Interviewer: A methionine on one strand of the target, a PaaI family thioesterase from Mycobacteriales, joins a leucine-rich helix and the C-terminal tail to form this site.

The target is MTSNDVATIEISGGARTLHMEWDDPAIAVLGLLGLSREELLAQLRSGELAQPPLARLLNITLVDAEPGRMTLSLTPDERHVNFIGVIGGGIVATALDIAMWGAVHLSLEDKSMVSTITMNTTMVRRISPDQGPLRAIAHAVHVGRSTAAAEARLVDSADKLYATATASFARLGGDR

The starting minibinder is SDEEIEERLQKELKEILKRGRKLQKRYQKIKKLKKSKKRKKNKKYIKKQEKKLAKEIRDLLTDFHDWLDEALDFMN

Predicted complex (target, then binder):
């Protein structure tokens, strides 16, 4: 069944469905506000952290997280396909955005908030829906008093490059 | 001055985080109680606390989002 679904083009019938349930996203925001950085990291790594459904919706999962660095896995599938039959750039941008934001946020000891000011994403290679998992690898480049910056790249298991991104963030409510 | 506004925003965020900490602890206690063998014994308490938590979490998020709007405006 699985190999048939991947290899066969279905001209009639074979409609696809998606079944997904998620908790109220407010629970995830409560975790962001109420957990210490150490608790956030522990719950991220154990899989216990309540998260908003965005990543799950886009087939994005955590690989590793630490202060200043976050690696996510983006597994392409049919839900991501654009009009030319490849994974849409917005899907890639979302994976890189989440990774960069997480890398910066987890570097903040004072629990200040960061909000994306700008993001630039460069698509280097097309991604097919049967590509297999790609890693979004992000790191904080600079964390200053009022701004932060991050970089990320999307690679396959052989470290072949598919996209890059940079972002700048406003750091809000931080210590002087 | 910009420095006075920045300090107010910092203080306000710290209060929001403090409220968040207290609510997160209460949420975790209720979540654990719902998974425990004491669930039936505490059914009315759990339901009452969930209603209170939902309201308090909504109020906190409203205040956090208002704070975020203020902070973003100041950044501009």
């Amino acid at each position: 069944m699985t190999s048939n679904d991947v290899a066969t083009i279905e001209i009639s019938g074979g409609a696809r469905t998606l079944h997904m349930e998620w908790d109220d996203p407010a629970i995830a925001v409560l975790g962001l506000l109420g957990l210490s950085r150490e608790e956030l990291l522990a719950q991220l790594r154990s899989g216990e952290l309540a998260q908003p459904p965005l990543a799950r919706l886009l087939n994005i999962t955590l690989v590793d997280a630490e202060p200043g660095r976050m690696t996510l896995s983006l597994t392409p599938d049919e839900r991501h396909v654009n009009f030319i039959g490849v994974i849409g750039g917005g899907i890639v941008a979302t994976a890189l955005d989440i990774a960069m934001w997480g890398a910066v946020h987890l570097s903040l000891e004072d629990k200040s908030m960061v909000s994306t000011i700008t993001m630039n994403t460069t698509m280097v290679r097309r991604i097919s829906p049967d590509q297999g998992p790609l890693r979004a690898i992000a790191h904080a480049v600079h964390v200053g008093r009022s701004t932060a910056a991050a970089e990320a790249r999307l690679v396959d298991s052989a470290d072949k490059l598919y996209a890059t991104a940079t972002a700048s963030f406003a750091r809000l409510g931080g210590d002087r | 001055s910009d420095e006075e506004i920045e300090e107010r925003l910092q203080k306000e965020l710290k209060e929001i985080l403090k409220r968040g900490r207290k609510l997160q602890k209460r949420y975790q206690k209720i979540k654990k109680l719902k998974k425990s063998k004491k669930r039936k014994k505490n059914k009315k308490y759990i339901k009452k606390q969930e209603k209170k938590l939902a309201k308090e979490i909504r109020d906190l998020l409203t205040d956090f989002h208002d704070w975020l709007d203020e902070a973003l405006d100041f950044m501009n």

Designer: Its two helices lie across that methionine, the target's Met113. Nothing here is measured: every structure and binding effect is a model's prediction.

Interviewer: Would p.Gln24Tyr with p.Ile57Leu hurt how the binder sticks?

Designer: No, they should help, actually. On the first helix, Tyr24 trades the target's Gly34 for Leu30 and Gly31, keeps Leu35 and hydrogen-bonds to Gln43. On the second, Leu57 adds Ala26 to its Leu30 contact. Either could contribute, and both enter the baseline.

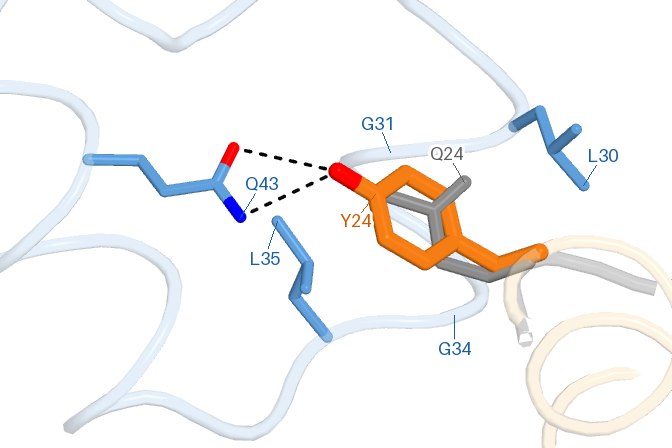
The p.Gln24Tyr site, old side chain gray and new orange, with target Leu30, Gly31, Leu35 and Gln43 in blue. The close-ups each come from a single predicted structure, whose polar contacts are dashed; some don't hold up in repeat predictions, and the text doesn't count them.

Interviewer: Does p.Leu68Lys improve recognition?

Designer: Yes, predicted recognition improves, so Lys68 stays. The leucine only grazes the target's Leu172, and the lysine grazes that and Ser115, too little to explain the gain.

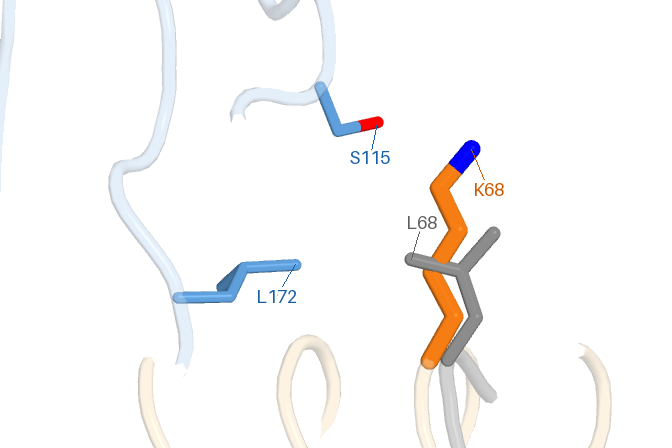
The p.Leu68Lys site with target Ser115 and Leu172.

Interviewer: Should I prioritize p.Tyr27Trp?

Designer: No, predicted binding falls sharply. The larger ring keeps the target's Ile27 but swaps Leu30 for Ala50. Farther away, binder Gln10 and Lys14 lose contacts with the tail, suggesting that the first helix shifts.

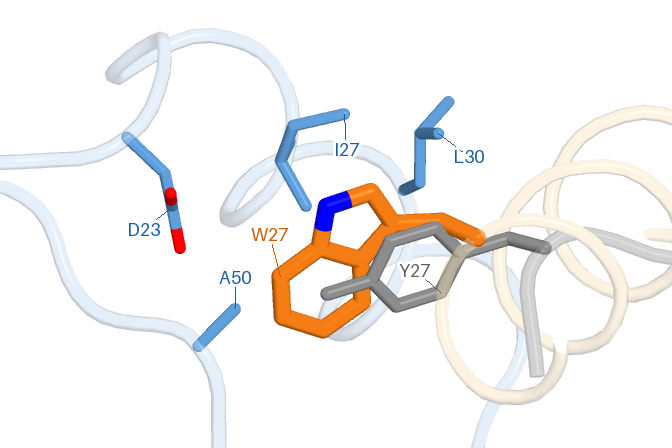
The p.Tyr27Trp site with target Ile27, Leu30 and Ala50.

Interviewer: Would combining p.Leu13Tyr, p.Leu17Tyr, p.Arg21Asp and p.Lys68Phe hurt?

Designer: Yes, it's predicted to hurt badly. Both tyrosines hydrogen-bond to the target's Lys111, and Phe68 settles against Met113, Ser115 and Leu172. However, Asp21 forfeits the arginine's salt bridge to target Glu39 and its bond to the Gly34 backbone. That is a plausible cause, though no replacement is isolated.

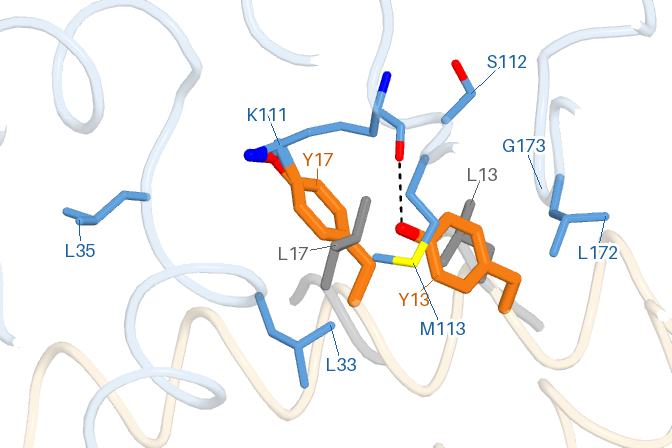
The p.Leu13Tyr and p.Leu17Tyr sites with target Leu33, Lys111 and Met113.

Interviewer: Does p.Leu60Phe confer better recognition?

Designer: No, it's expected to worsen. Phenylalanine keeps the target's Leu33 and adds Leu30, but binder Lys14 loses its salt bridge to target Asp175. Extra bulk here may disturb the fit elsewhere.

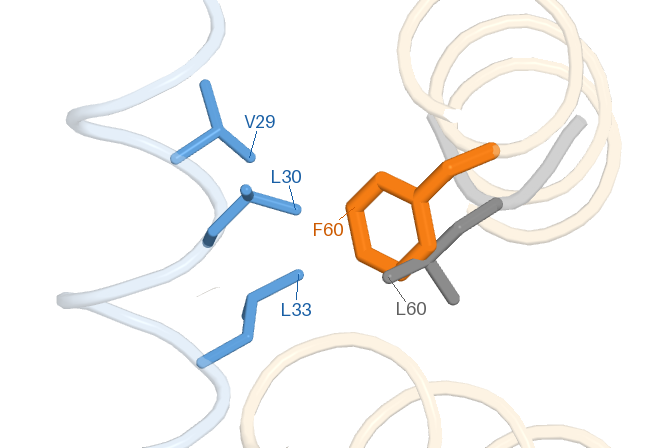
The p.Leu60Phe site with target Leu30 and Leu33.

Interviewer: Is p.Leu13Phe worth prioritizing?

Designer: No particular reason; predicted binding is about unchanged. The ring extends the leucine's contact with target Gly173 to Lys111 and Met113, while binder Phe64 and Trp67 lose Met113, so the changes may cancel.

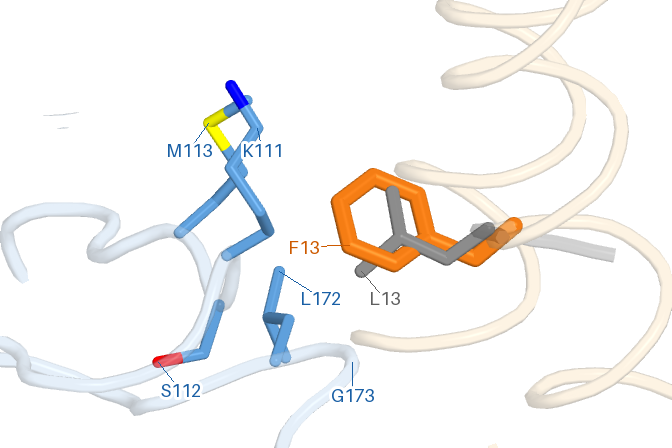
The p.Leu13Phe site with target Lys111, Met113 and Gly173.

Interviewer: Would p.Leu57Phe weaken the hold?

Designer: Yes, it's predicted to weaken it greatly. Leucine touches the target's Ala26 and Leu30, whereas phenylalanine keeps only Leu30. A rigid ring probably fits this spot poorly.

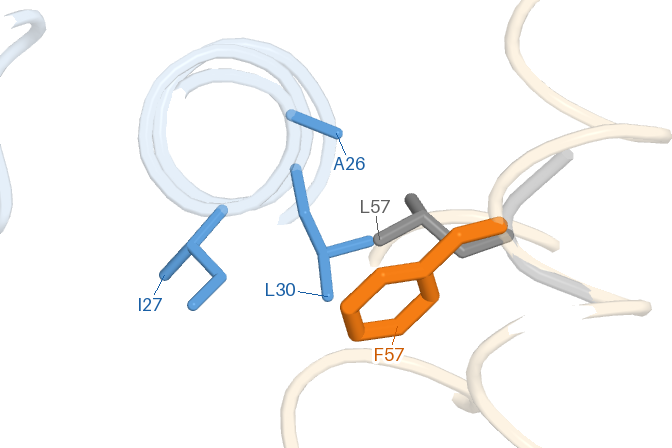
The p.Leu57Phe site with target Ala26 and Leu30.

Interviewer: Does p.Gly20Ala improve recognition?

Designer: No, it's likely unaffected. Glycine only skims the target. Alanine's methyl rests on the target's Leu33, but binder Ile16 and Leu60 lose that same partner, apparently an even exchange.

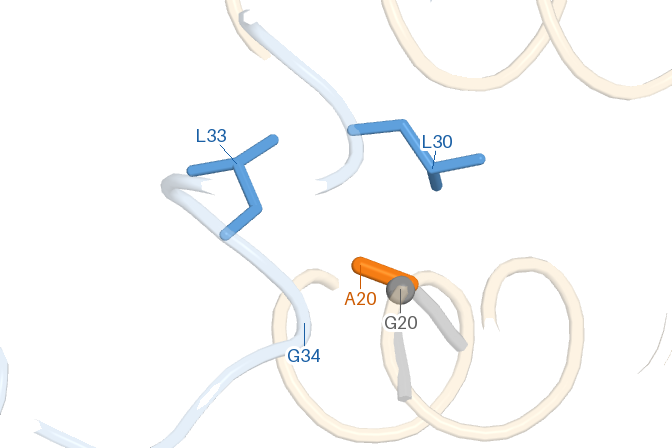
The p.Gly20Ala site with target Leu30, Leu33 and Gly34.

Interviewer: Should I prioritize p.Gln10Ile with p.Leu17Met?

Designer: No, expected binding drops steeply. Met17 keeps the target's Leu33 and Lys111 and adds Met113. Ile10 still touches Gly173, but its hydrocarbon side chain cannot replace glutamine's hydrogen bond to the Gly174 backbone. That may matter, though either replacement could be responsible.

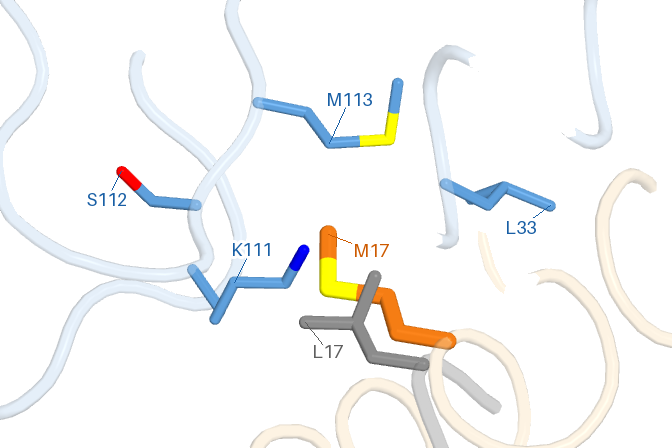
The p.Leu17Met site with target Leu33, Lys111 and Met113.

Interviewer: Would p.Leu57Asn with p.Lys68Gln hurt?

Designer: Yes, severely, by the prediction. Asn57 keeps both target partners and hydrogen-bonds to the Ala26 backbone, but it brings a polar amide to a greasy patch. Gln68 drops the lysine's charge and only brushes Leu172. The binder's salt bridge to Asp175 also goes, and the blame can't be divided.

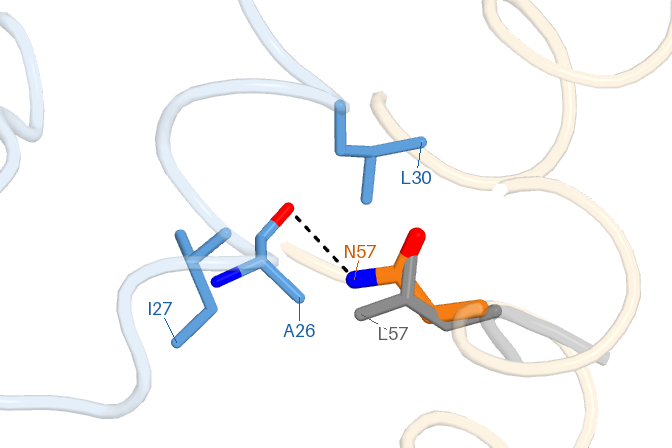
The p.Leu57Asn site with target Ala26, Ile27 and Leu30.

Interviewer: Do p.Phe64Leu and p.Lys68Arg improve recognition?

Designer: No, modelled recognition worsens. The smaller Leu64 holds the target's Leu33 and Met113 but no longer reaches Val29. Arg68 gains a hydrogen bond to Ser115, which perhaps can't make up for the lost packing.

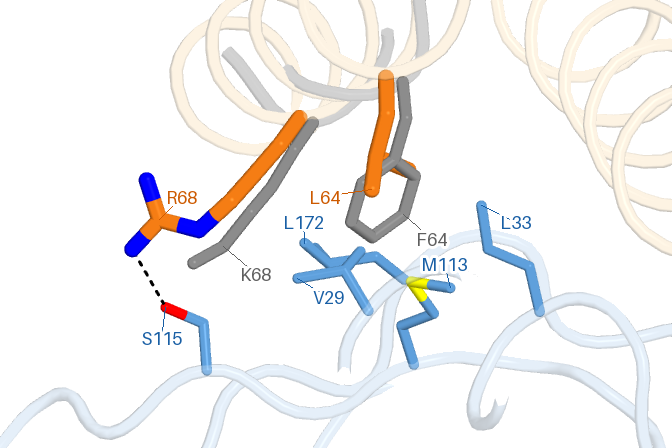
The p.Phe64Leu and p.Lys68Arg sites with target Val29, Leu33, Met113 and Ser115.

Interviewer: Should p.Tyr24Asp with p.Leu72Ile be a priority?

Designer: No, computed binding falls a long way. Of the tyrosine's target partners, aspartate keeps only Leu30, losing Gly31, Leu35 and the Gln43 bond. Ile72 keeps Leu172 but loses Ser115, and tail contacts slip too. A short, charged side chain seems a poor substitute for the ring, though both replacements may cost something.

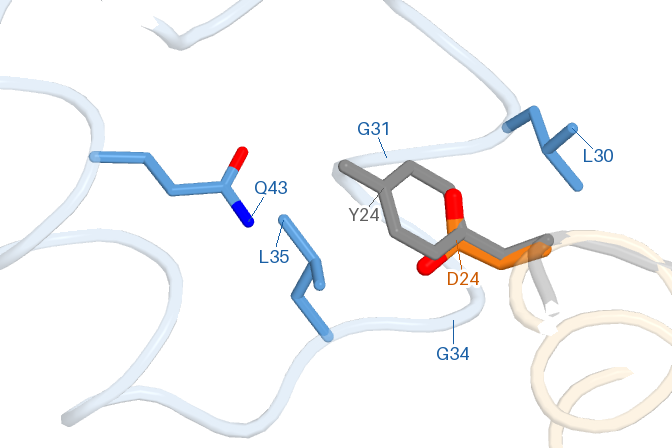
The p.Tyr24Asp site with target Leu30, Gly31, Leu35 and Gln43.

Interviewer: Would p.Tyr24Gln with p.Leu57Met hurt?

Designer: Yes, it's predicted to. Gln24 returns to the target's Gly34 and Leu35 without the Gln43 bond, while Met57 trades Ala26 for Ile27. That supports the tyrosine and leucine as a pair without separating their contributions.

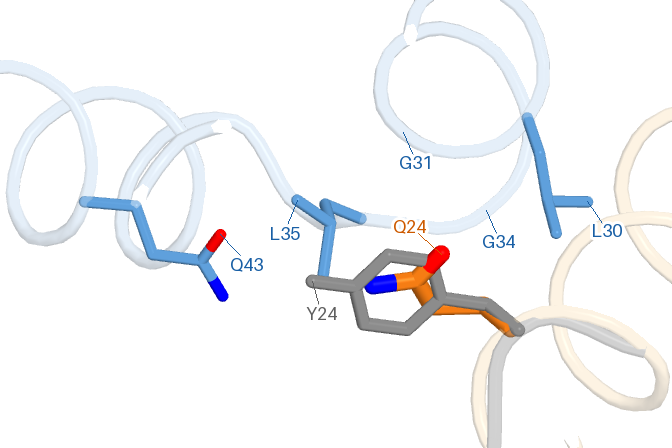
The p.Tyr24Gln site with target Leu30, Gly34, Leu35 and Gln43.

Interviewer: Do p.Leu23Ile and p.Leu61Ile confer improved recognition?

Designer: No, predicted recognition stays about level. Ile23 still meets the target's Leu30, and Ile61 still meets Ala26 and Val29. These spots seem to accept either isomer.

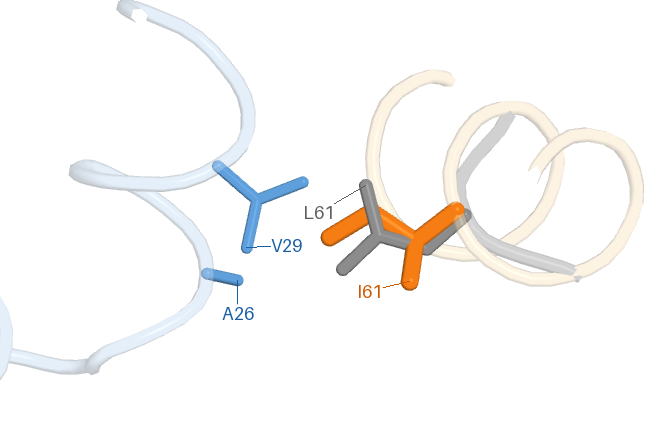
The p.Leu61Ile site with target Ala26 and Val29.

Interviewer: Should I prioritize p.Leu13Tyr, p.Gly20Ala, p.Gln28Asp and p.Arg58Tyr together?

Designer: Yes, predicted binding rises, and all four join the baseline. Tyr13 keeps the target's Gly173, adds Ser112 and Met113, and hydrogen-bonds to the Lys111 backbone. Tyr58 bonds to target Asp24 and rests on Ala26, where arginine had no lasting contact. Ala20 meets Leu33, and Asp28 gives up glutamine's faint contacts.

Rings that both pack and hydrogen-bond are a plausible explanation. Still, Tyr13 also appears in a much poorer variant and Ala20 alone changes little, so no single replacement gets the credit.

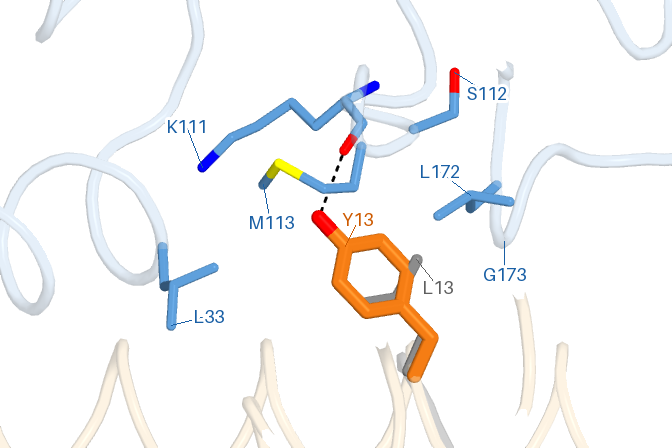
The p.Leu13Tyr site with target Lys111, Ser112, Met113 and Gly173.

Interviewer: Which design is best overall?

Designer: That last variant, which has a confidently modelled interface and is predicted to bind far better than the start: SDEEIEERLQKEYKEILKRARKLYKRYDKIKKLKKSKKRKKNKKYIKKQEKKLAKELYDLLTDFHDWKDEALDFMN

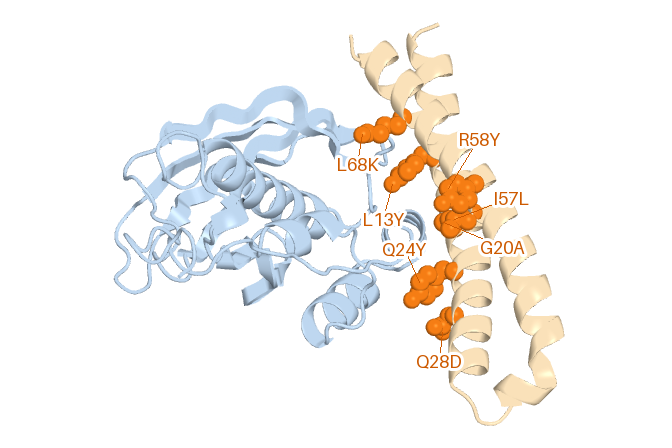
The final complex, target pale blue and binder pale orange, with side chains that differ from the start as orange spheres.

Interviewer: So what does this target want from a binder?

Designer: The predictions favor closely fitted hydrophobic packing with polar anchors around it. Binder Tyr24, Tyr27, Leu57, Leu61 and Phe64 cover the target's helix from Ala26 to Leu33, while Trp67, Leu72 and Met75 gather around Leu172. At the edges, the best design has tyrosines at 13 and 58, a hydrogen-bonding Gln10, and positive Lys14 and Arg21 paired with target Asp175 and Glu39. Lysine is preferred over leucine at 68, for unclear reasons.

They disfavor added bulk at binder positions 27, 57 and 60. Less certainly, since these come in combinations, they argue against acids at 21 and 24, a polar residue at 57, a nonpolar one at 10 and a smaller one at 64.